Biochemist: How does a binder grip a surface where greasy side chains, exposed backbone and charges of both signs lie close together? That is the problem at this site on the GyrI-like domain-containing protein from Agrococcus sediminis, and our binder is a nanobody.

The target sequence: MTATTSTSTTGTTPRPTRSSTSCPPERAPRDPALAVAPLRCDAGRMDESTDPRLVTLQPTTIAAIRETVPMARITEFFDRAYRTVVRVMASQDIHPTGAPVGVYWSAPTDTIEMSAGFPADAAVAAEEGVAAERLPAGRAVQLTHAGAYGTMRASYDRFAAWAEEQGLPLGPVMWETYLTEPRPDVDPASMRTLITWPLQEPAGS

The starting nanobody: QVQLVESGGGLVQAEGSLRLSCLVSGDTLGAYAYGWYRQAPGKQREFVARMVSLDITDYADSVRGRFTISKDNSKKTLYLQMGSLQPEDTAVYYCRLGSGSSYWGQGTQVTVSS

Backbone model:
Amino acid sequence: MTATTSTSTTGTTPRPTRSSTSCPPERAPRDPALAVAPLRCDAGRMDESTDPRLVTLQPTTIAAIRETVPMARITEFFDRAYRTVVRVMASQDIHPTGAPVGVYWSAPTDTIEMSAGFPADAAVAAEEGVAAERLPAGRAVQLTHAGAYGTMRASYDRFAAWAEEQGLPLGPVMWETYLTEPRPDVDPASMRTLITWPLQEPAGS
Amino acid sequence: QVQLVESGGGLVQAEGSLRLSCLVSGDTLGAYAYGWYRQAPGKQREFVARMVSLDITDYADSVRGRFTISKDNSKKTLYLQMGSLQPEDTAVYYCRLGSGSSYWGQGTQVTVSS
């Protein structure tokens, strides 16, 4: 499963080109005061992201549009889909119960199967491409990424390495929860995205 | 903790206008909906206006075209501009933030006289 696809979607090419040089601490002194994370890290302040954690998810129903989307058009899909989902929810007197999510149902090729939507207080009746969907419940790994969307690959790499080290098999479906909204006046380093990745279900007996 | 404080209510004549303000303080990480609700004496609290992520707005049918919800992120303030007010709009107006829990203000009274 390549959750990294969603990362490249939001920031299609942003990789620090000279970049990894911009974050190392000058020195590694033993003084804890110098270990305070500096506010000035151009690499998206990866030191402020959370460590991966194992959690147990409750069942969640979302209202969403699910489509197979060309990789080059994912941003356009999100903008259109969220607006339609909110309008349809409102017309049915159904309300969001959490931040918007982007669900990735498949590994990407030139396209990716994805949903954009909101957790909802009731199951929406199908309308205008909006339908009720259930997110996997049970054991999952979560990590909150701190920084711009273009810096998420480092968090996904850390996520994958941690899961492998813990012997935790990641399942085929994962999603991002967008805890902050992009705005022209927002410091990209203040952005937060929750990554949720359910574990592979055990094989049947 | 999140705290919401409404202001701007008062007595106004029918067809008048008022702007309500809601100052939002505390950590709003994960906020997904900002809204206005109202409760008339002896009635259930009802939805008035909502702003969801990406500044997407929605209104109750009874206020659509007369009320406008807006937000100023730099002032951490949610607004409700109310125009063409009618006696039926008389209520306590509440600000709401959804961010994992629902947070509510204490309310501000709006009274529309004929």

Structural biologist: All structures and binding outcomes here are computed predictions, not measurements. Numbering is sequential along each chain, with no antibody scheme. Replacements are always in the binder, and each trial is compared with the parent sequence, the best design so far.

Biochemist: The first trial combines Tyr32Gln, Arg50Ser and Asp55Tyr. Tyr32 in CDR1 lies along target residues Pro96 to Ala99 and hydrogen-bonds to the Thr97 backbone. In CDR2, Arg50 hydrogen-bonds to target His95, and Asp55 pairs with target Arg183 while sitting near the like-charged Glu181. What happens?

Structural biologist: Predicted binding is greatly reduced, with no reliable pose. Several polar interactions are disturbed together, so no single replacement can be blamed.

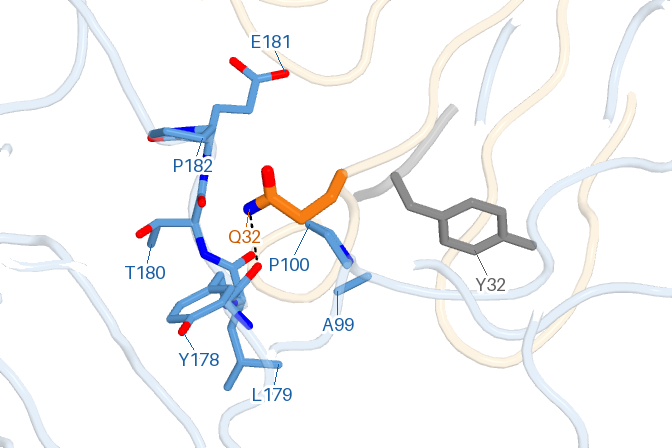
Tyr32Gln near target Ala99, Pro100 and Tyr178 to Pro182, with the old side chain gray, the new one orange and target residues blue. These views use one predicted model apiece and draw its polar contacts as dashes; the text counts only contacts that most of the models share.

Biochemist: What about Tyr32Asn alone, at that same contact with the target loop?

Structural biologist: The predicted effect is strongly negative, and the pose is uncertain. A short amide probably cannot cover the loop as the ring does.

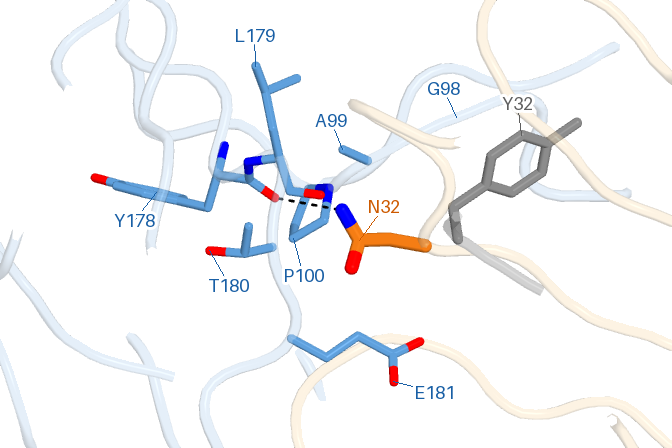
Tyr32Asn near target Gly98 to Pro100 and Tyr178 to Glu181.

Biochemist: And Arg50Leu, where arginine both rests on and hydrogen-bonds to target His95?

Structural biologist: It is predicted to impair binding, and no dependable pose emerges. Leucine's side chain cannot hydrogen-bond, which suggests that this histidine needs a polar partner.

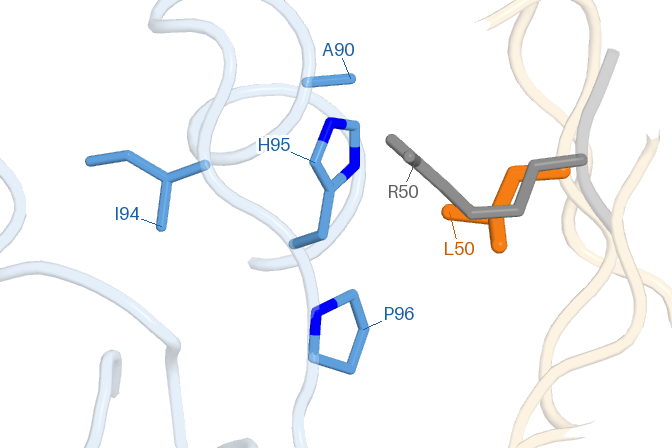
Arg50Leu near target Ala90, Ile94, His95 and Pro96.

Biochemist: Tyr32Phe keeps the ring that lies on the target loop and removes the hydroxyl. How does it fare?

Structural biologist: Predicted binding is reduced, though less than with asparagine. The ring still covers target Pro96 to Ala99, but the bond to Thr97 disappears. In this pose, both ring and hydroxyl seem to contribute.

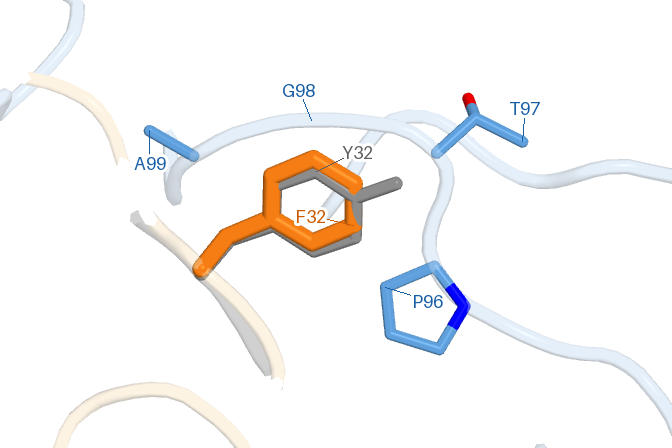
Tyr32Phe against target Pro96, Thr97, Gly98 and Ala99.

Biochemist: Now take Tyr32His, Leu54Gly and Asp55His. Tyr32 and Asp55 sit as before; Leu54 touches target Tyr82, and its backbone bonds to target Glu181.

Structural biologist: Predicted binding is improved, and this becomes the parent sequence. The pose shifts: His32 contacts target Ala99, Pro100, Leu179 and Glu181, and hydrogen-bonds to the backbone of Tyr178 and Leu179. Gly54 keeps the backbone bond, while His55 only grazes the target. Binder Gly30 and Ala33 gain backbone bonds to target Ala99 and His95, respectively. The added hydrogen bonds and relieved charge repulsion may outweigh the lost salt bridge, but the credit belongs to the set.

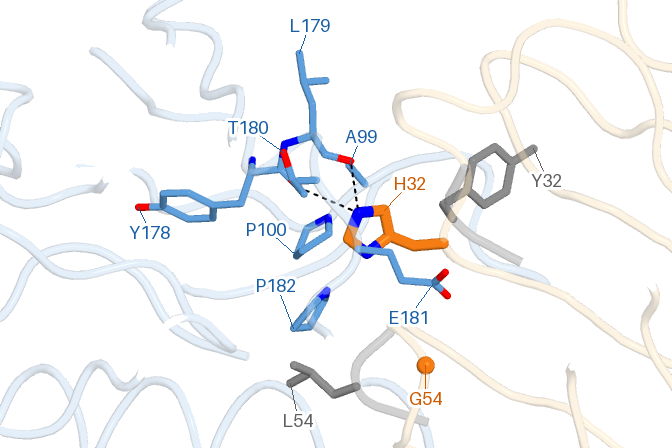
Tyr32His and Leu54Gly with target Ala99, Pro100 and Tyr178 to Pro182.

Biochemist: What of His55Lys, Gly98Thr and Gly100Leu? His55 brushes target Arg83 and Pro182. In CDR3, the backbones of Gly98 and Gly100 bond to target His95 and Thr97, respectively.

Structural biologist: Together they are predicted to impair binding severely, leaving no trustworthy pose. Crowding at the glycines or lysine's charge near target Arg83 could be responsible.

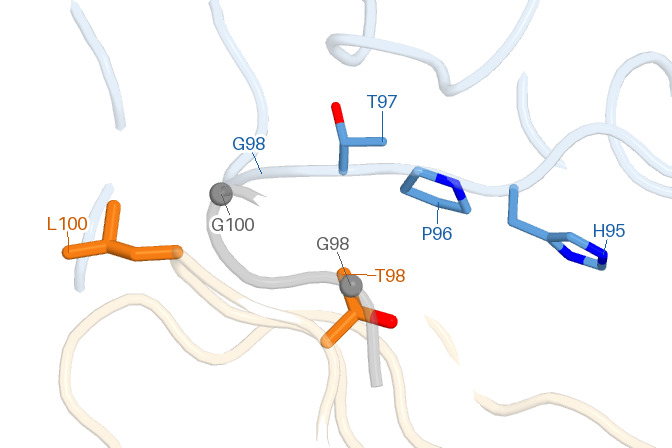
Gly98Thr and Gly100Leu beside target His95 to Gly98.

Biochemist: And Gly98Glu by itself, where the binder backbone meets target His95?

Structural biologist: Predicted binding is sharply reduced, without a credible pose. This close approach may leave little room for a side chain, or require a conformation that glycine adopts easily.

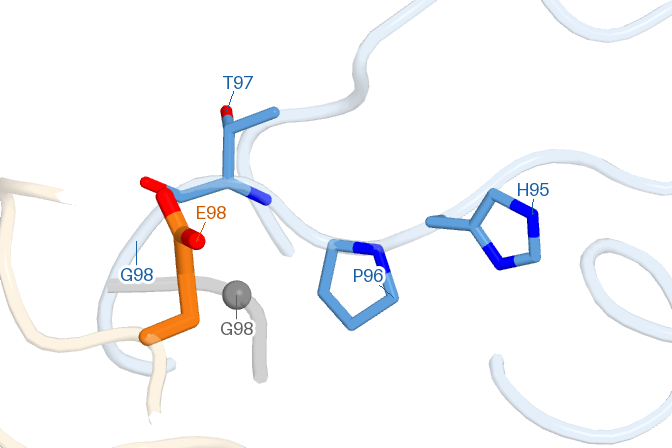
Gly98Glu beside target His95 to Gly98.

Biochemist: Ala33 in CDR1 nestles against target His95 and Pro96, with a backbone bond to the histidine. What does Ala33Thr do?

Structural biologist: It has a large negative predicted effect, and the binder cannot be placed reliably. A branched side chain is probably too bulky here.

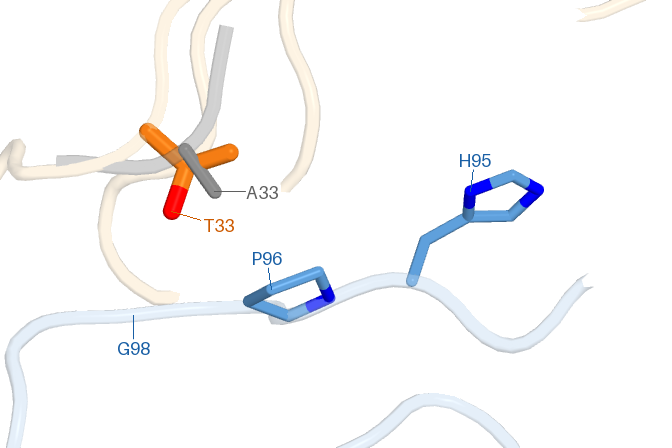
Ala33Thr near target His95, Pro96 and Gly98.

Biochemist: Ile56 in CDR2 rests on the target helix at Tyr82, Arg83 and Val86. How about Ile56Met?

Structural biologist: This is predicted to improve binding and is carried forward. Methionine keeps those contacts and reaches target Phe118, although binder Phe47 loses touch with target Ala90. The longer, flexible chain likely fits this hydrophobic patch better.

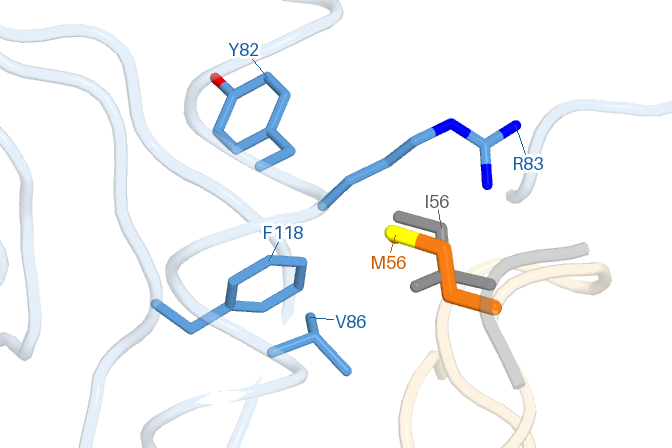
Ile56Met with target Tyr82, Arg83, Val86 and Phe118.

Biochemist: What about Gly100Leu alone, at the backbone bond to target Thr97?

Structural biologist: The predicted effect is negative. Leucine makes only glancing contact with Thr97, and the bond is gone, suggesting that glycine lets the two backbones meet.

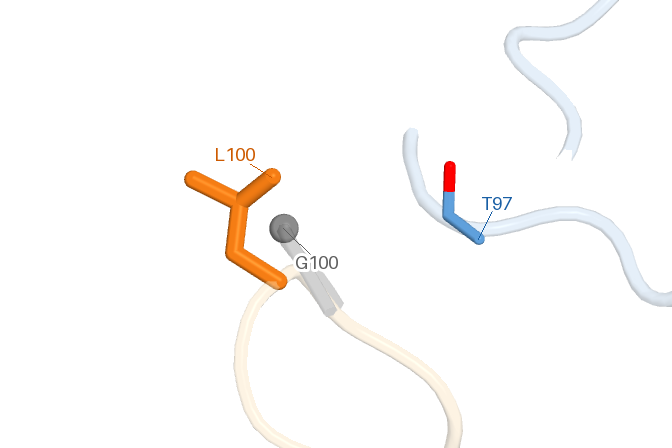
Gly100Leu beside target Thr97.

Biochemist: Arg50Glu reverses a charge. In the parent sequence, Arg50 lies on target His95 and Pro96, bonding to His95 and the Ile94 backbone. What follows?

Structural biologist: Predicted binding is improved, so Glu50 stays. It still hydrogen-bonds to target His95. Binder Ala33 and Arg96 lose contact with that histidine, but Phe47 gains it, and binder Val52 and Arg96 engage target Pro96. Given the leucine result, a polar partner seems to matter, and a carboxylate may suit histidine better than arginine does.

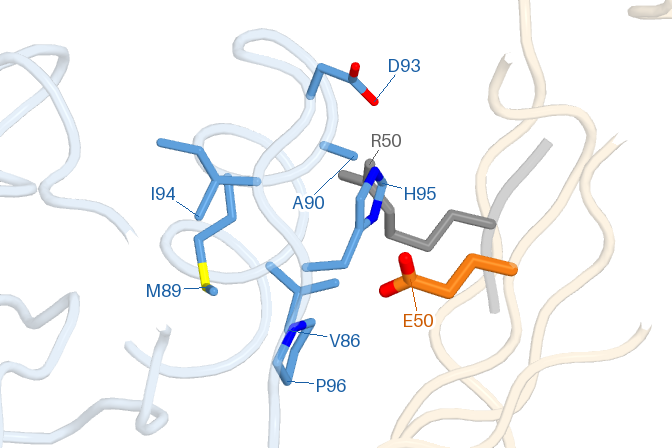
Arg50Glu with target Val86, Ala90 and Asp93 to Pro96.

Biochemist: And Met56Gln, where methionine lies against target Tyr82, Arg83 and Val86?

Structural biologist: Predicted binding is heavily reduced, with no convincing pose. Glutamine is similar in length, so the likely cost is putting a polar amide on a greasy patch.

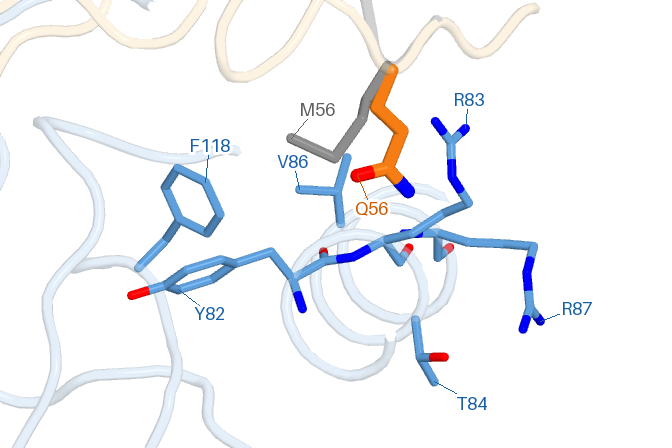
Met56Gln near target Tyr82, Arg83, Val86 and Phe118.

Biochemist: Consider Ala31Ile, Tyr34Ala and Ser99Arg. Ala31 and Tyr34 in CDR1 just skim target Glu181, while Ser99 in CDR3 bonds backbone to backbone with target Thr97.

Structural biologist: The predicted effect is very negative, and the pose is unresolved. Added bulk could disturb the loops, or losing Tyr34 could unsettle the nanobody itself; the contacts do not decide it.

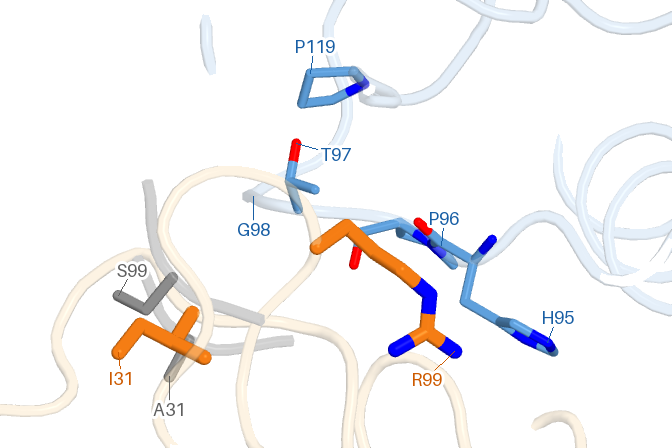
Ser99Arg and Ala31Ile near target His95 to Gly98 and Pro119.

Biochemist: What of Gly30Ser, Ser53Val and Gly54Lys? Gly30 bonds to the backbone of target Ala99 and Leu179, Ser53 touches target Pro182, and the Gly54 backbone bonds to target Glu181.

Structural biologist: The set is predicted to impair binding greatly and gives no secure pose. Each replacement enlarges a small residue close to the target, so crowding is plausible, though its source is unclear.

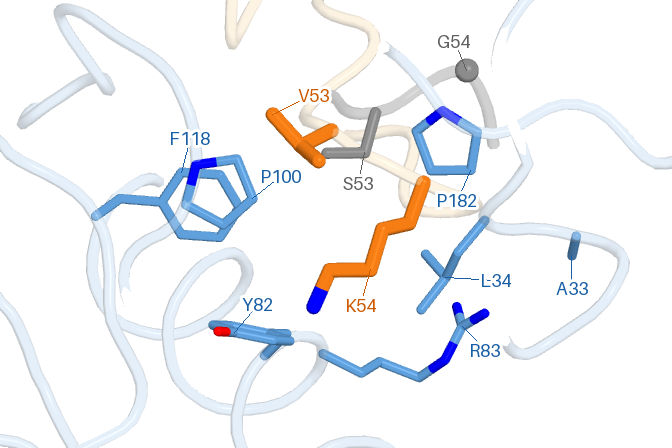
Gly54Lys and Ser53Val near target Tyr82, Arg83, Pro100, Phe118 and Pro182.

Biochemist: Next come His32Tyr, Arg96Tyr and Gly98Ser. His32 bonds to the backbone of target Tyr178 and Leu179, and Arg96 in CDR3 to that of target Pro96. Binder Gly98 now lightly touches the same target loop.

Structural biologist: Predicted binding is much reduced, and the placement is doubtful. Tyrosine may not suit position 32 in the shifted pose, but either CDR3 replacement could also explain it.

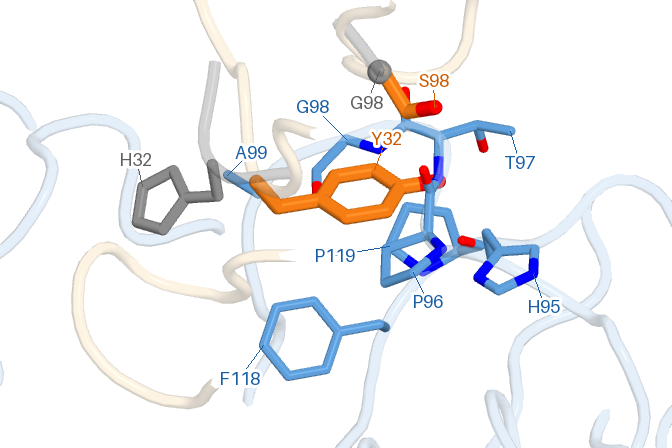
His32Tyr and Gly98Ser near target His95 to Ala99 and Phe118.

Biochemist: How about Gly30Ala, Val52His and Ser53Gly? Gly30 has its backbone bonds, Val52 sits against target Val86, Pro96 and Phe118, and Ser53 touches target Pro182.

Structural biologist: They have a strongly negative predicted effect, with no reliable pose. Histidine may be too large and polar for that hydrophobic cluster, though this trial does not isolate it.

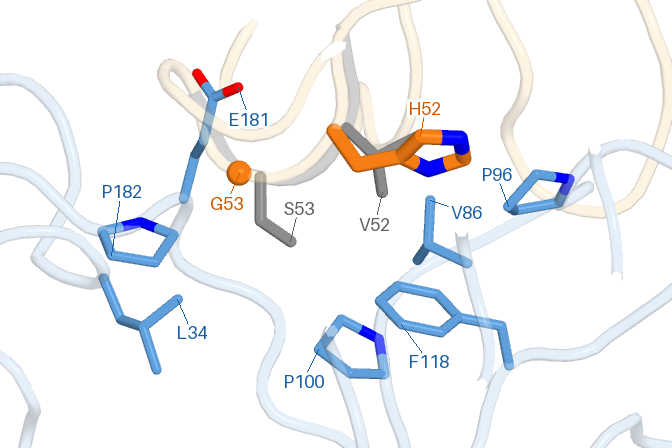
Val52His and Ser53Gly near target Val86, Pro96, Phe118 and Pro182.

Biochemist: And Arg96Tyr alone, at the hydrogen bond to the target Pro96 backbone?

Structural biologist: Predicted binding is drastically reduced, and no pose is dependable. A rigid ring probably cannot reproduce arginine's flexible reach. This replacement could by itself account for the earlier loss in combination.

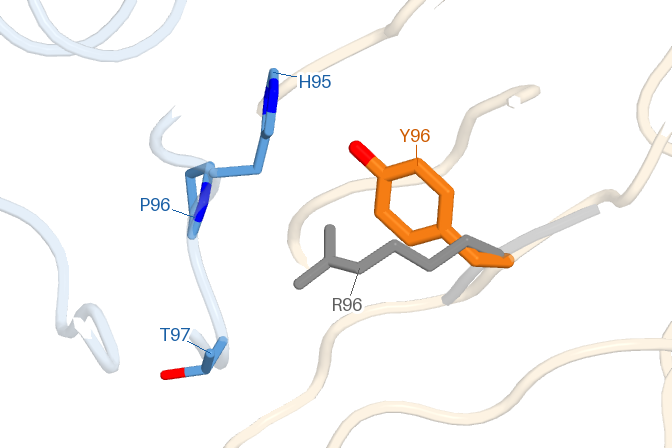
Arg96Tyr near target His95, Pro96 and Thr97.

Biochemist: Asp58 in CDR2 rests on target Ala90. What does Asp58Asn do?

Structural biologist: The predicted effect is positive, and the replacement is kept. Asparagine touches the same alanine, so the contacts do not explain the gain. A neutral amide may be easier to hold against a nonpolar surface.

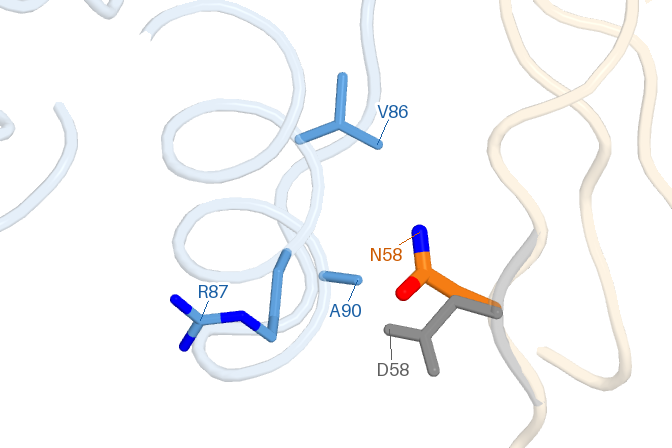
Asp58Asn near target Val86, Arg87 and Ala90.

Biochemist: Which design is best overall?

Structural biologist: The one carrying Tyr32His, Arg50Glu, Leu54Gly, Asp55His, Ile56Met and Asp58Asn. Its modelled interface is confident, and predicted binding is greatly improved over the start.

Its sequence: QVQLVESGGGLVQAEGSLRLSCLVSGDTLGAHAYGWYRQAPGKQREFVAEMVSGHMTNYADSVRGRFTISKDNSKKTLYLQMGSLQPEDTAVYYCRLGSGSSYWGQGTQVTVSS

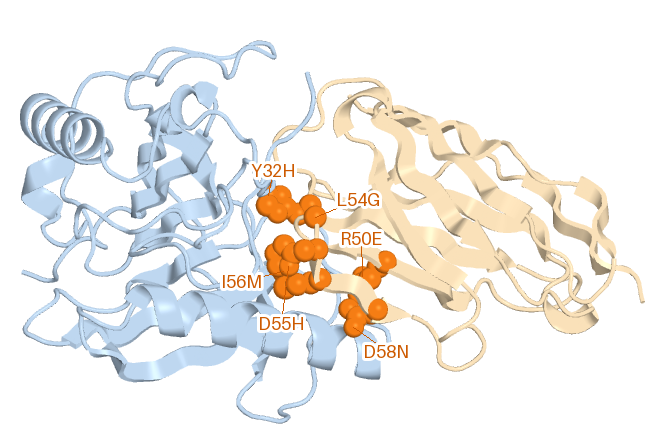
The whole final complex, with the target pale blue, the binder pale orange and side chains that differ from the start as orange spheres.

Biochemist: So what does this target want from a binder?

Structural biologist: The predictions favor hydrophobic side chains on the patch around target Tyr82, Val86 and Phe118, supplied by binder Met56 and Val52. They favor glutamate at binder position 50 for target His95, arginine at 96 for the target Pro96 backbone, and neutral asparagine at 58 over target Ala90. Binder His32 anchors to the backbone of target Tyr178 and Leu179, though its benefit appears only alongside Gly54 and His55.

Small residues are favored where the chains meet closely: binder Ala33, Gly98 and Gly100, and, on evidence from combined replacements only, Gly30. Extra bulk at those positions, a polar amide at 56, leucine at 50 and tyrosine at 96 are what the predictions advise against.